User: A phenylalanine sits among the charged helical side chains of this site, on an XRE family transcriptional regulator from a Candidatus Saccharibacteria bacterium. The binder is an antibody Fv.

Target: MNEAKLRKSIGSNLQKARKAKRLTQREVAEAVGLTTNYYATLEQGAAIASVETLYAVFKFLGVKASSIFPDRA

Starting Fv: VH: EVQLLESGGGLVQPGGSLRLSCAASGFTFRIFAMSWVRQAPGKGLEWVSAISYEGDETYYADSVKGRFTISRDNSKNTLYLQMNSLRAEDTAVYYCVKLGGYNVPDFGKYIDSWGRGTTVTVSS VL: QSVLTQPPSVSEAPGQRVTIACSGSSSKIGSSSKSWYQQLPGKAPTLLIYYNDQRPSGVSDRFSGSKSGTSASLAISGLQSEDEADYYCAAFDSDSLRTVFGGGTKVTVL

Computed backbone of the complex, before any changes:
Amino acid sequence: MNEAKLRKSIGSNLQKARKAKRLTQREVAEAVGLTTNYYATLEQGAAIASVETLYAVFKFLGVKASSIFPDRA
Amino acid sequence: EVQLLESGGGLVQPGGSLRLSCAASGFTFRIFAMSWVRQAPGKGLEWVSAISYEGDETYYADSVKGRFTISRDNSKNTLYLQMNSLRAEDTAVYYCVKLGGYNVPDFGKYIDSWGRGTTVTVSS
Amino acid sequence: QSVLTQPPSVSEAPGQRVTIACSGSSSKIGSSSKSWYQQLPGKAPTLLIYYNDQRPSGVSDRFSGSKSGTSASLAISGLQSEDEADYYCAAFDSDSLRTVFGGGTKVTVL
Repeated sequence: MNEAKLRKSIGSNLQKARKAKRLTQREVAEAVGLTTNYYATLEQGAAIASVETLYAVFKFLGVKASSIFPDRA
Repeated sequence: EVQLLESGGGLVQPGGSLRLSCAASGFTFRIFAMSWVRQAPGKGLEWVSAISYEGDETYYADSVKGRFTISRDNSKNTLYLQMNSLRAEDTAVYYCVKLGGYNVPDFGKYIDSWGRGTTVTVSS
Repeated sequence: QSVLTQPPSVSEAPGQRVTIACSGSSSKIGSSSKSWYQQLPGKAPTLLIYYNDQRPSGVSDRFSGSKSGTSASLAISGLQSEDEADYYCAAFDSDSLRTVFGGGTKVTVL
């Protein structure tokens, strides 16, 4: 799996988890100390996030790594 | 501006109960974890309890576990602490606090805002 | 005994610099990022430093924080009478929402 495809898969799964909790992008960004624009780019797969940033977002949304990262091909 | 206003403190006999409330404003309450911190007269700060932003996970100091119950009502922007079986050592100023930051080692949470406190006195 | 150890008091003349150590054990709490709180007499604490060395908006650059291993430090330069307060370091337990406080340090301006 190439890096761009991985980022888009992670971003899509973050969006699904956020919407399942009925949270806006602004609310997630506020909760983890990011700008709304930066968080939106994470969901789009357009930005690289540090491990710490991804972990903070995962912890806030209450999701496991297995539910965010794609299955092995 | 973040505002946290505690109420419900007072004088109570040992074995009695009190319910503390904390009215929150100036931030999106439903997305932040909250906590109670207390300070006995002339003593330092002591963590009491914390609650996740959805209210589904609660944590307690060993000294209060089984006697205190933390809760929140996100529709009313209010944090609560039900205190039962009160003891003299529970005498303190109780602070409502808003937690900021991440839940990771080098970028852990911190207390970004404190209320003014409400005084609980447990005395015969 | 607190997991985070601070000196009970420090004092110095106006205009001088004081430092307050916050020493943790080699445990997870000791290696976690530190925050610092100022409590003026009769007042609630307020956030002074977070993530070891970050100042929130409105906190004077006379306050600075640092961390080396399990030891953290708060420095106050240009000491003023309004800096007389109790100062607490704290760490957050990453496995829960628990906050661990140091015992506090009383700063006296001579």

How do they meet?

Model: Every structure and outcome here comes from a model's prediction, with nothing measured. Numbering runs sequentially along each chain; antibody residues are marked VH or VL, and unmarked ones are the target's.

That phenylalanine, F60, meets VH I31 in CDR-H1 and VH Y53 in CDR-H2. Nearby, VH T28 hydrogen-bonds to E30, while salt bridges join VH R30 to E27 and VH E54 to K21. CDR-H3 reaches V32, Y55 and A56. Each candidate is compared with the incumbent, the best design so far.

User: What does VH F32→V do?

Model: It ranks about the same, so the incumbent stays. The CDR-H1 ring lies against E30 and A31, whereas valine makes no lasting contact. VH Y102 picks up G33, which may compensate.

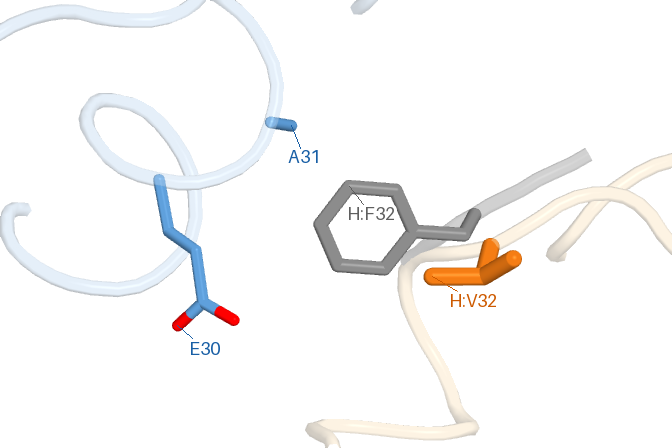
VH F32→V beside E30 and A31, with the old side chain gray, the new one orange and target residues blue. The close-ups each come from a single predicted structure, whose polar contacts are dashed; a bond that most other predictions lack is treated as absent in the text.

User: And VH I31→N/N103→Y?

Model: This candidate ranks far worse, and the model cannot place it reliably. Asparagine puts a polar group where isoleucine covers E27, E30, A31 and F60. Tyrosine adds bulk in CDR-H3, where VH N103 only grazes Y55 and K59. Either could be responsible.

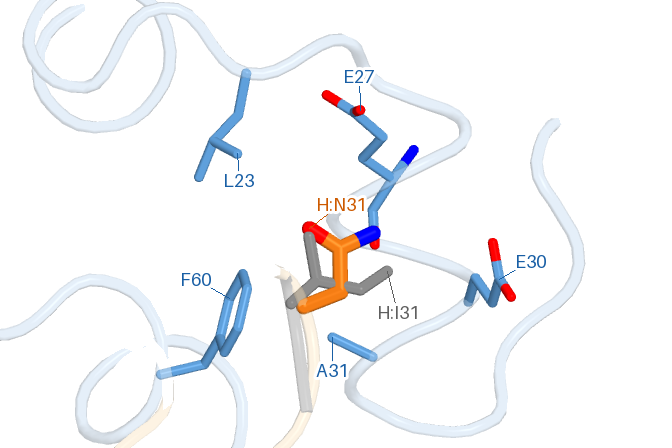
VH I31→N overlaid on the earlier pose, with L23, E27, E30, A31 and F60.

User: What about VH F107→L/VL S94→E?

Model: Predicted binding is stronger, and both mutations enter the incumbent. Neither residue at VH 107, in CDR-H3, holds a steady contact, and the CDR-L3 glutamate merely brushes Y55. VH P105 now rests on Y55, so the loop may sit better, but neither mutation can be credited alone.

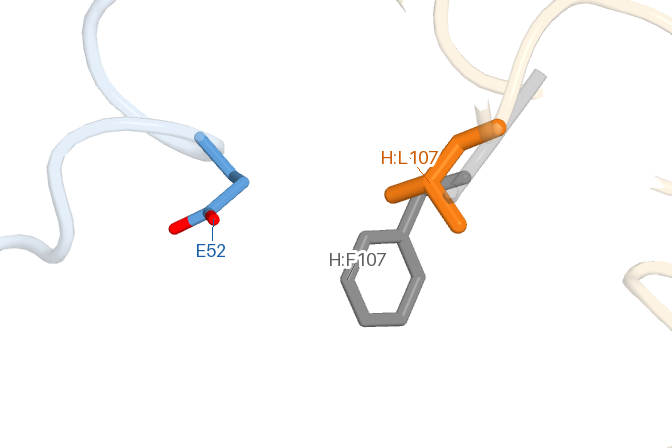
VH F107→L, shown with E52.

User: How does VH N103→D fare?

Model: It ranks far worse, with no dependable pose. In the incumbent, the asparagine lies against K59. An acid might seem to suit a lysine, but charge is costly to shield from water, and the amide's hydrogen-bond donor disappears. The contacts do not settle the cause.

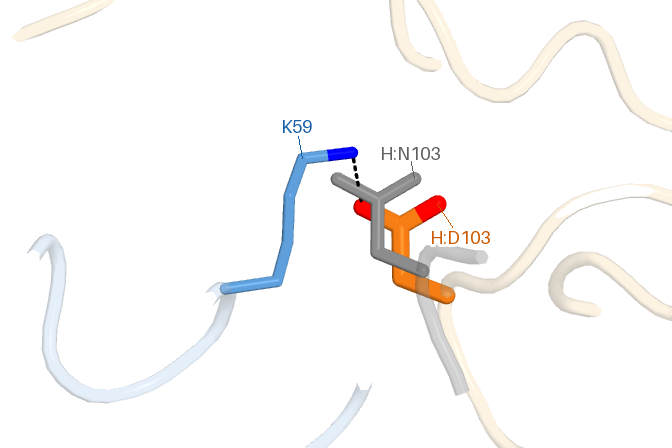
VH N103→D near K59.

User: And VH I31→V?

Model: It is a far better predicted binder and becomes the incumbent. One methyl group shorter, valine keeps A31 and F60 but releases E27 and E30. VH Y102 also loses its hydrogen bond to the V32 backbone. Valine plausibly fits the nonpolar patch without crowding the glutamates.

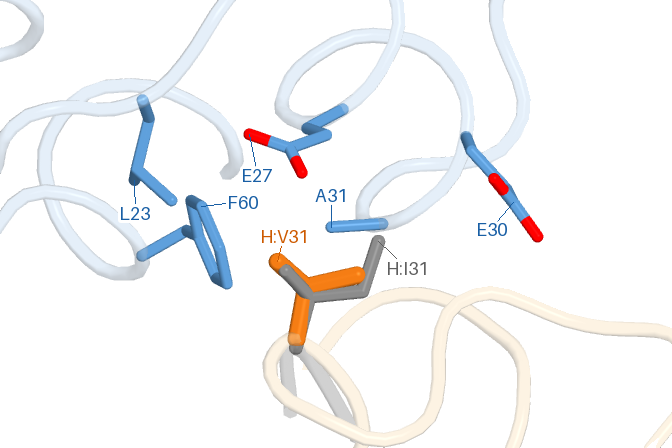
VH I31→V among L23, E27, E30, A31 and F60.

User: What happens with VH V31→L/Y53→I?

Model: The pair ranks far worse and yields no trustworthy pose. Both residues that meet F60 change: leucine is longer than valine, and isoleucine lacks the tyrosine's ring and the hydroxyl that can bond to the F60 backbone. Their effects cannot be separated here.

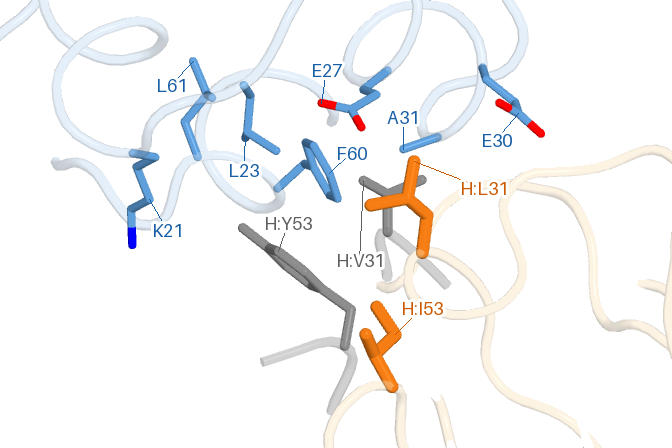
VH V31→L/Y53→I with K21, L23, E27, E30, A31, F60 and L61.

User: And VH V31→I/N103→I?

Model: Predicted binding is much weaker. VH I31 again reaches E27 and E30, and VH T28 loses its backbone hydrogen bond to E30, even as VH I103 settles against K59 and VH V104 against E52. The earlier comparison of isoleucine with valine implicates VH 31; the share due to VH 103 is unclear.

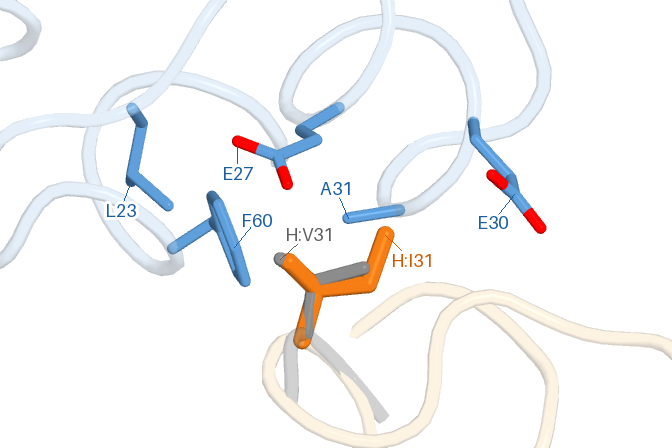
VH V31→I beside L23, E27, E30, A31 and F60.

User: What about VH F27→R/T28→G?

Model: It ranks far worse, and its placement is uncertain. VH F27 hardly meets E30 but may support CDR-H1 from within. In the incumbent, VH T28 hydrogen-bonds to R26 and E30 and lies against E27, and glycine has no side chain for that work. Either loss could matter.

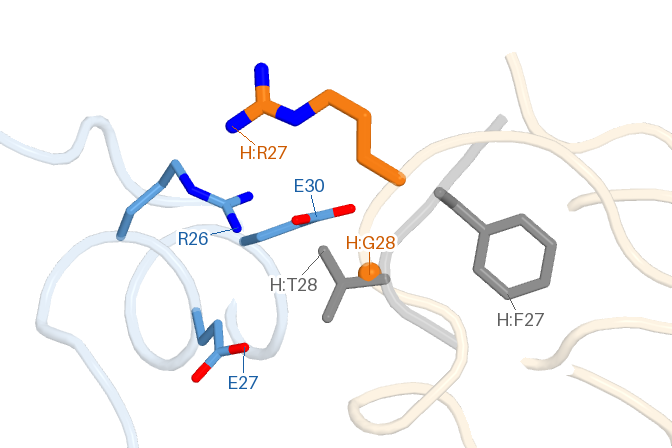
VH F27→R/T28→G overlaid on the earlier pose, with R26, E27 and E30.

User: How about VH Y53→R?

Model: This is a much poorer predicted binder. Arginine still lies on F60 and bonds to its backbone, but it brings positive charge close to K21, and the salt bridge from VH E54 to K21 disappears. Repulsion is a likely contributor.

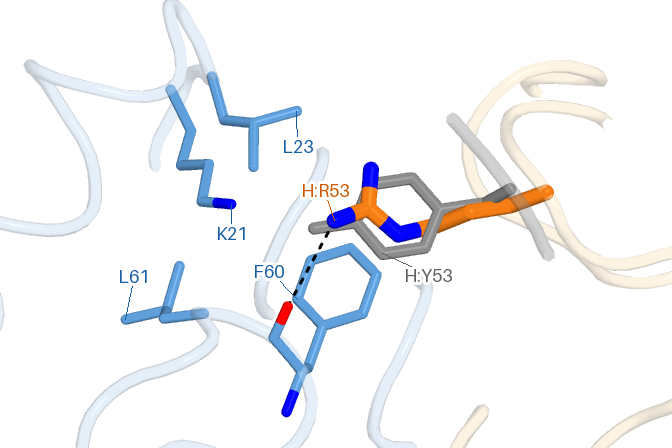
VH Y53→R with K21, L23, F60 and L61.

User: And VH T28→P?

Model: The candidate ranks far worse. Proline touches E30 but has neither a hydroxyl nor a backbone NH, so the hydrogen bonds to R26 and E30 go. VH V31 gains contact with E27, apparently a poor substitute for that polar network.

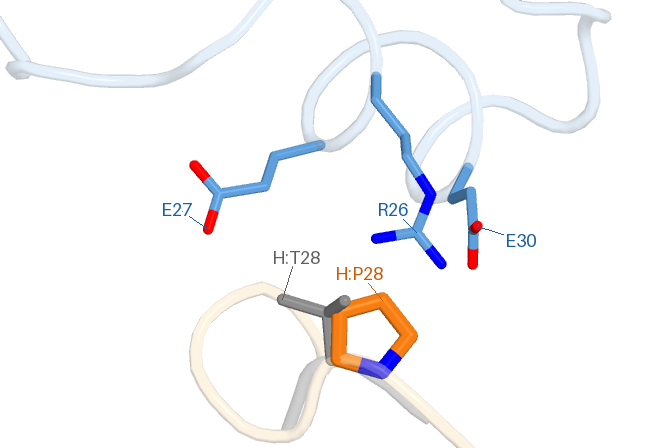
VH T28→P beside R26, E27 and E30.

User: What does VH F32→D do?

Model: Predicted binding is far weaker, and no reliable pose emerges. An acid replaces the ring that lies on E30 and A31. Since valine is tolerated in the starting design, the trouble is probably negative charge beside E30 more than the missing ring.

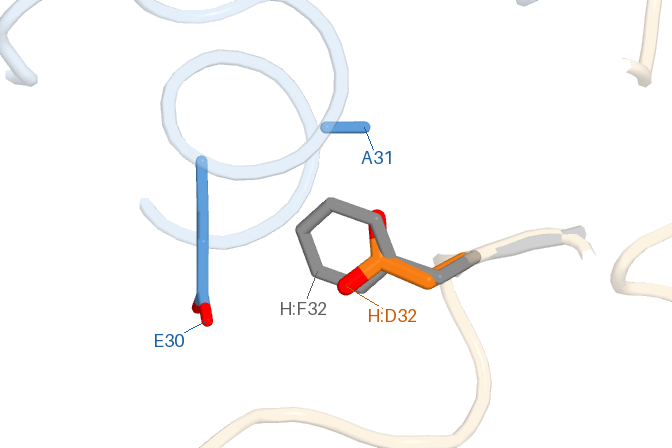
VH F32→D overlaid on the earlier pose, with E30 and A31.

User: And VH G101→V?

Model: It ranks better and takes over as the incumbent. Glycine only skims A31, while valine sits against V32, a contact VH Y102 gives up. VH E54 now also rests on K21, VH V104 on E52 and VH L107 on A56. A side chain here may fill space and steady CDR-H3.

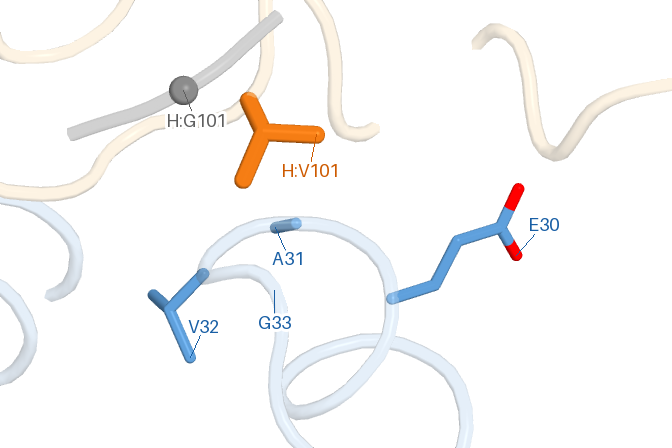
VH G101→V near E30, A31, V32 and G33.

User: What about VH Y102→S?

Model: It is a far poorer predicted binder. In the incumbent, the tyrosine lies against K59 and F60 while its backbone hydrogen-bonds to that of A31. Serine loses these contacts and only grazes V32 and A56, and VH E54 no longer rests on K21. The large ring seems to anchor the loop.

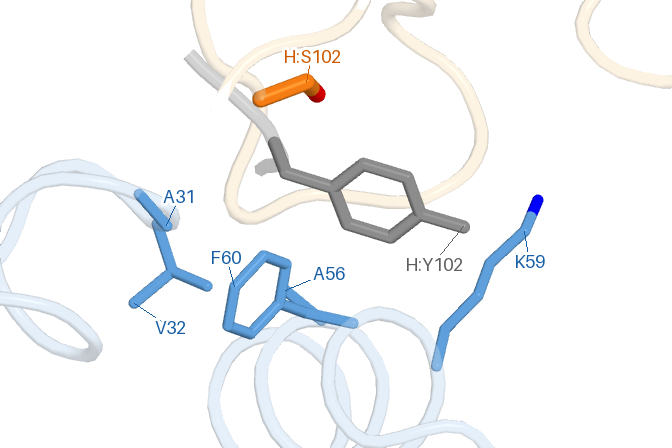
VH Y102→S with A31, V32, A56, K59 and F60.

User: And VH Y102→P?

Model: This also ranks far worse. Proline just brushes V32, losing K59, F60 and the backbone bond to A31, and VH E54 again loses its packing against K21. Proline cannot donate a backbone hydrogen bond, but serine can, so the missing aromatic ring is the likelier shared cause.

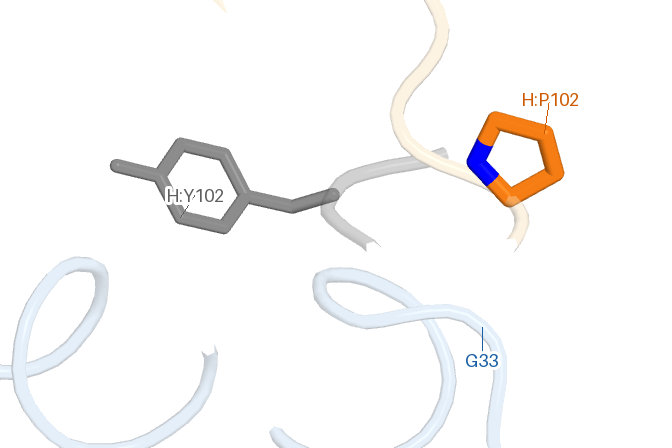
VH Y102→P near G33, with the old binder overlaid on the new pose.

User: How does VH V101→K fare?

Model: Predicted binding is essentially unchanged, and valine stays. Lysine gives up the V32 contact and only lightly meets E30, A31 and G33. Any advantage over glycine may therefore come from having a side chain at all, more than from touching V32.

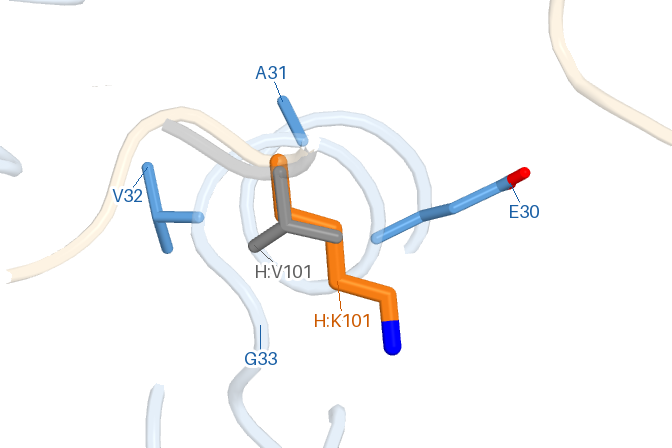
VH V101→K beside E30, A31, V32 and G33.

User: What does VH Y53→R do in this incumbent?

Model: Again it ranks far worse. Arginine keeps the F60 contacts but approaches the like-charged K21, and VH E54 stops resting on that lysine. VH L107 gains K59, evidently without making up the difference.

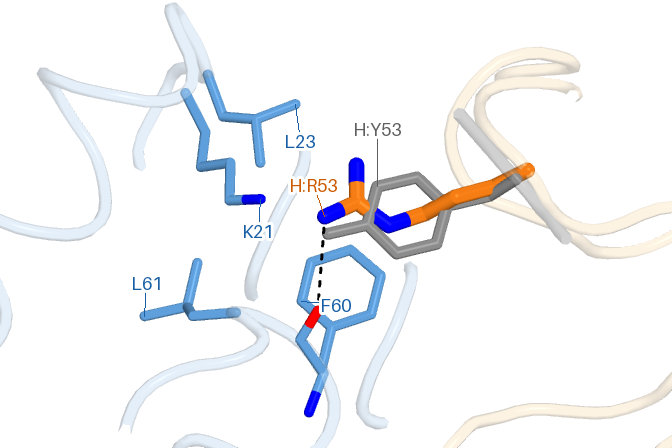
VH Y53→R among K21, L23, F60 and L61.

User: And VH Y53→L?

Model: Predicted binding is much weaker. Leucine holds no steady contact, so the F60 packing and hydrogen bond vanish, as do the contacts of VH E54 with K21. VH V101 gains A31 and VL E94 forms a salt bridge with K59, but these do not compensate. Avoiding positive charge is apparently not enough: tyrosine seems both to reach F60 and to support its acidic neighbor.

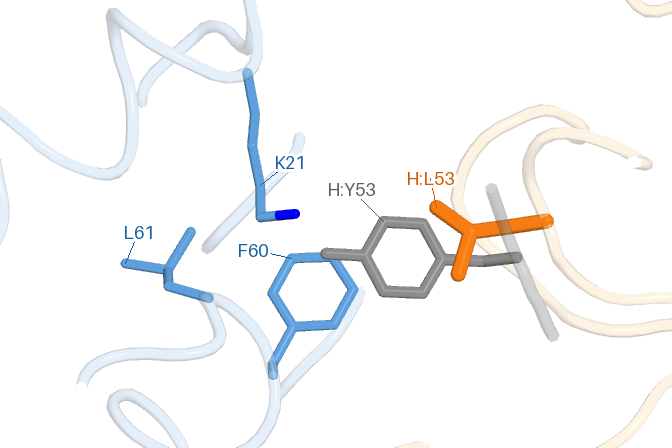
VH Y53→L with K21, F60 and L61.

User: Which design comes out best?

Model: The one carrying VH I31→V/G101→V/F107→L and VL S94→E. It ranks far better than the start, with a confidently predicted interface.

Final Fv: VH: EVQLLESGGGLVQPGGSLRLSCAASGFTFRVFAMSWVRQAPGKGLEWVSAISYEGDETYYADSVKGRFTISRDNSKNTLYLQMNSLRAEDTAVYYCVKLGVYNVPDLGKYIDSWGRGTTVTVSS VL: QSVLTQPPSVSEAPGQRVTIACSGSSSKIGSSSKSWYQQLPGKAPTLLIYYNDQRPSGVSDRFSGSKSGTSASLAISGLQSEDEADYYCAAFDEDSLRTVFGGGTKVTVL

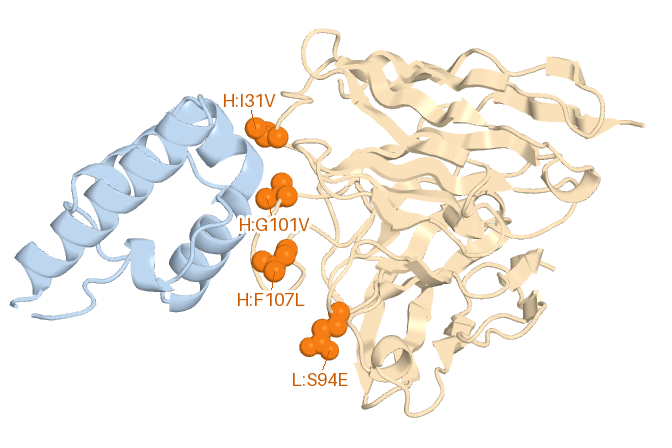
The final complex, with the target pale blue, the binder pale orange and side chains that differ from the start as orange spheres.

User: What does this target want from a binder?

Model: The predictions favor surrounding F60 with a compact valine at VH 31 and tyrosines at VH 53 and VH 102, which also hydrogen-bond to the target's backbone. Around that core, they favor threonine at VH 28 for bonding to R26 and E30. The salt bridges from VH R30 to E27 and VH E54 to K21 are present at both start and finish, though neither residue is mutated.

VH 101 accepts valine or lysine, and VH 32 tolerates phenylalanine or valine. VH L107 ends up against Y55 and A56, but its support comes only jointly with VL E94.

The predictions disfavor extra bulk at VH 31, proline at VH 28, acids at VH 32 or VH 103, positive charge near K21, and the nonaromatic replacements tried for either tyrosine. More contact is not automatically better: the largest predicted gain comes from a side chain that touches less.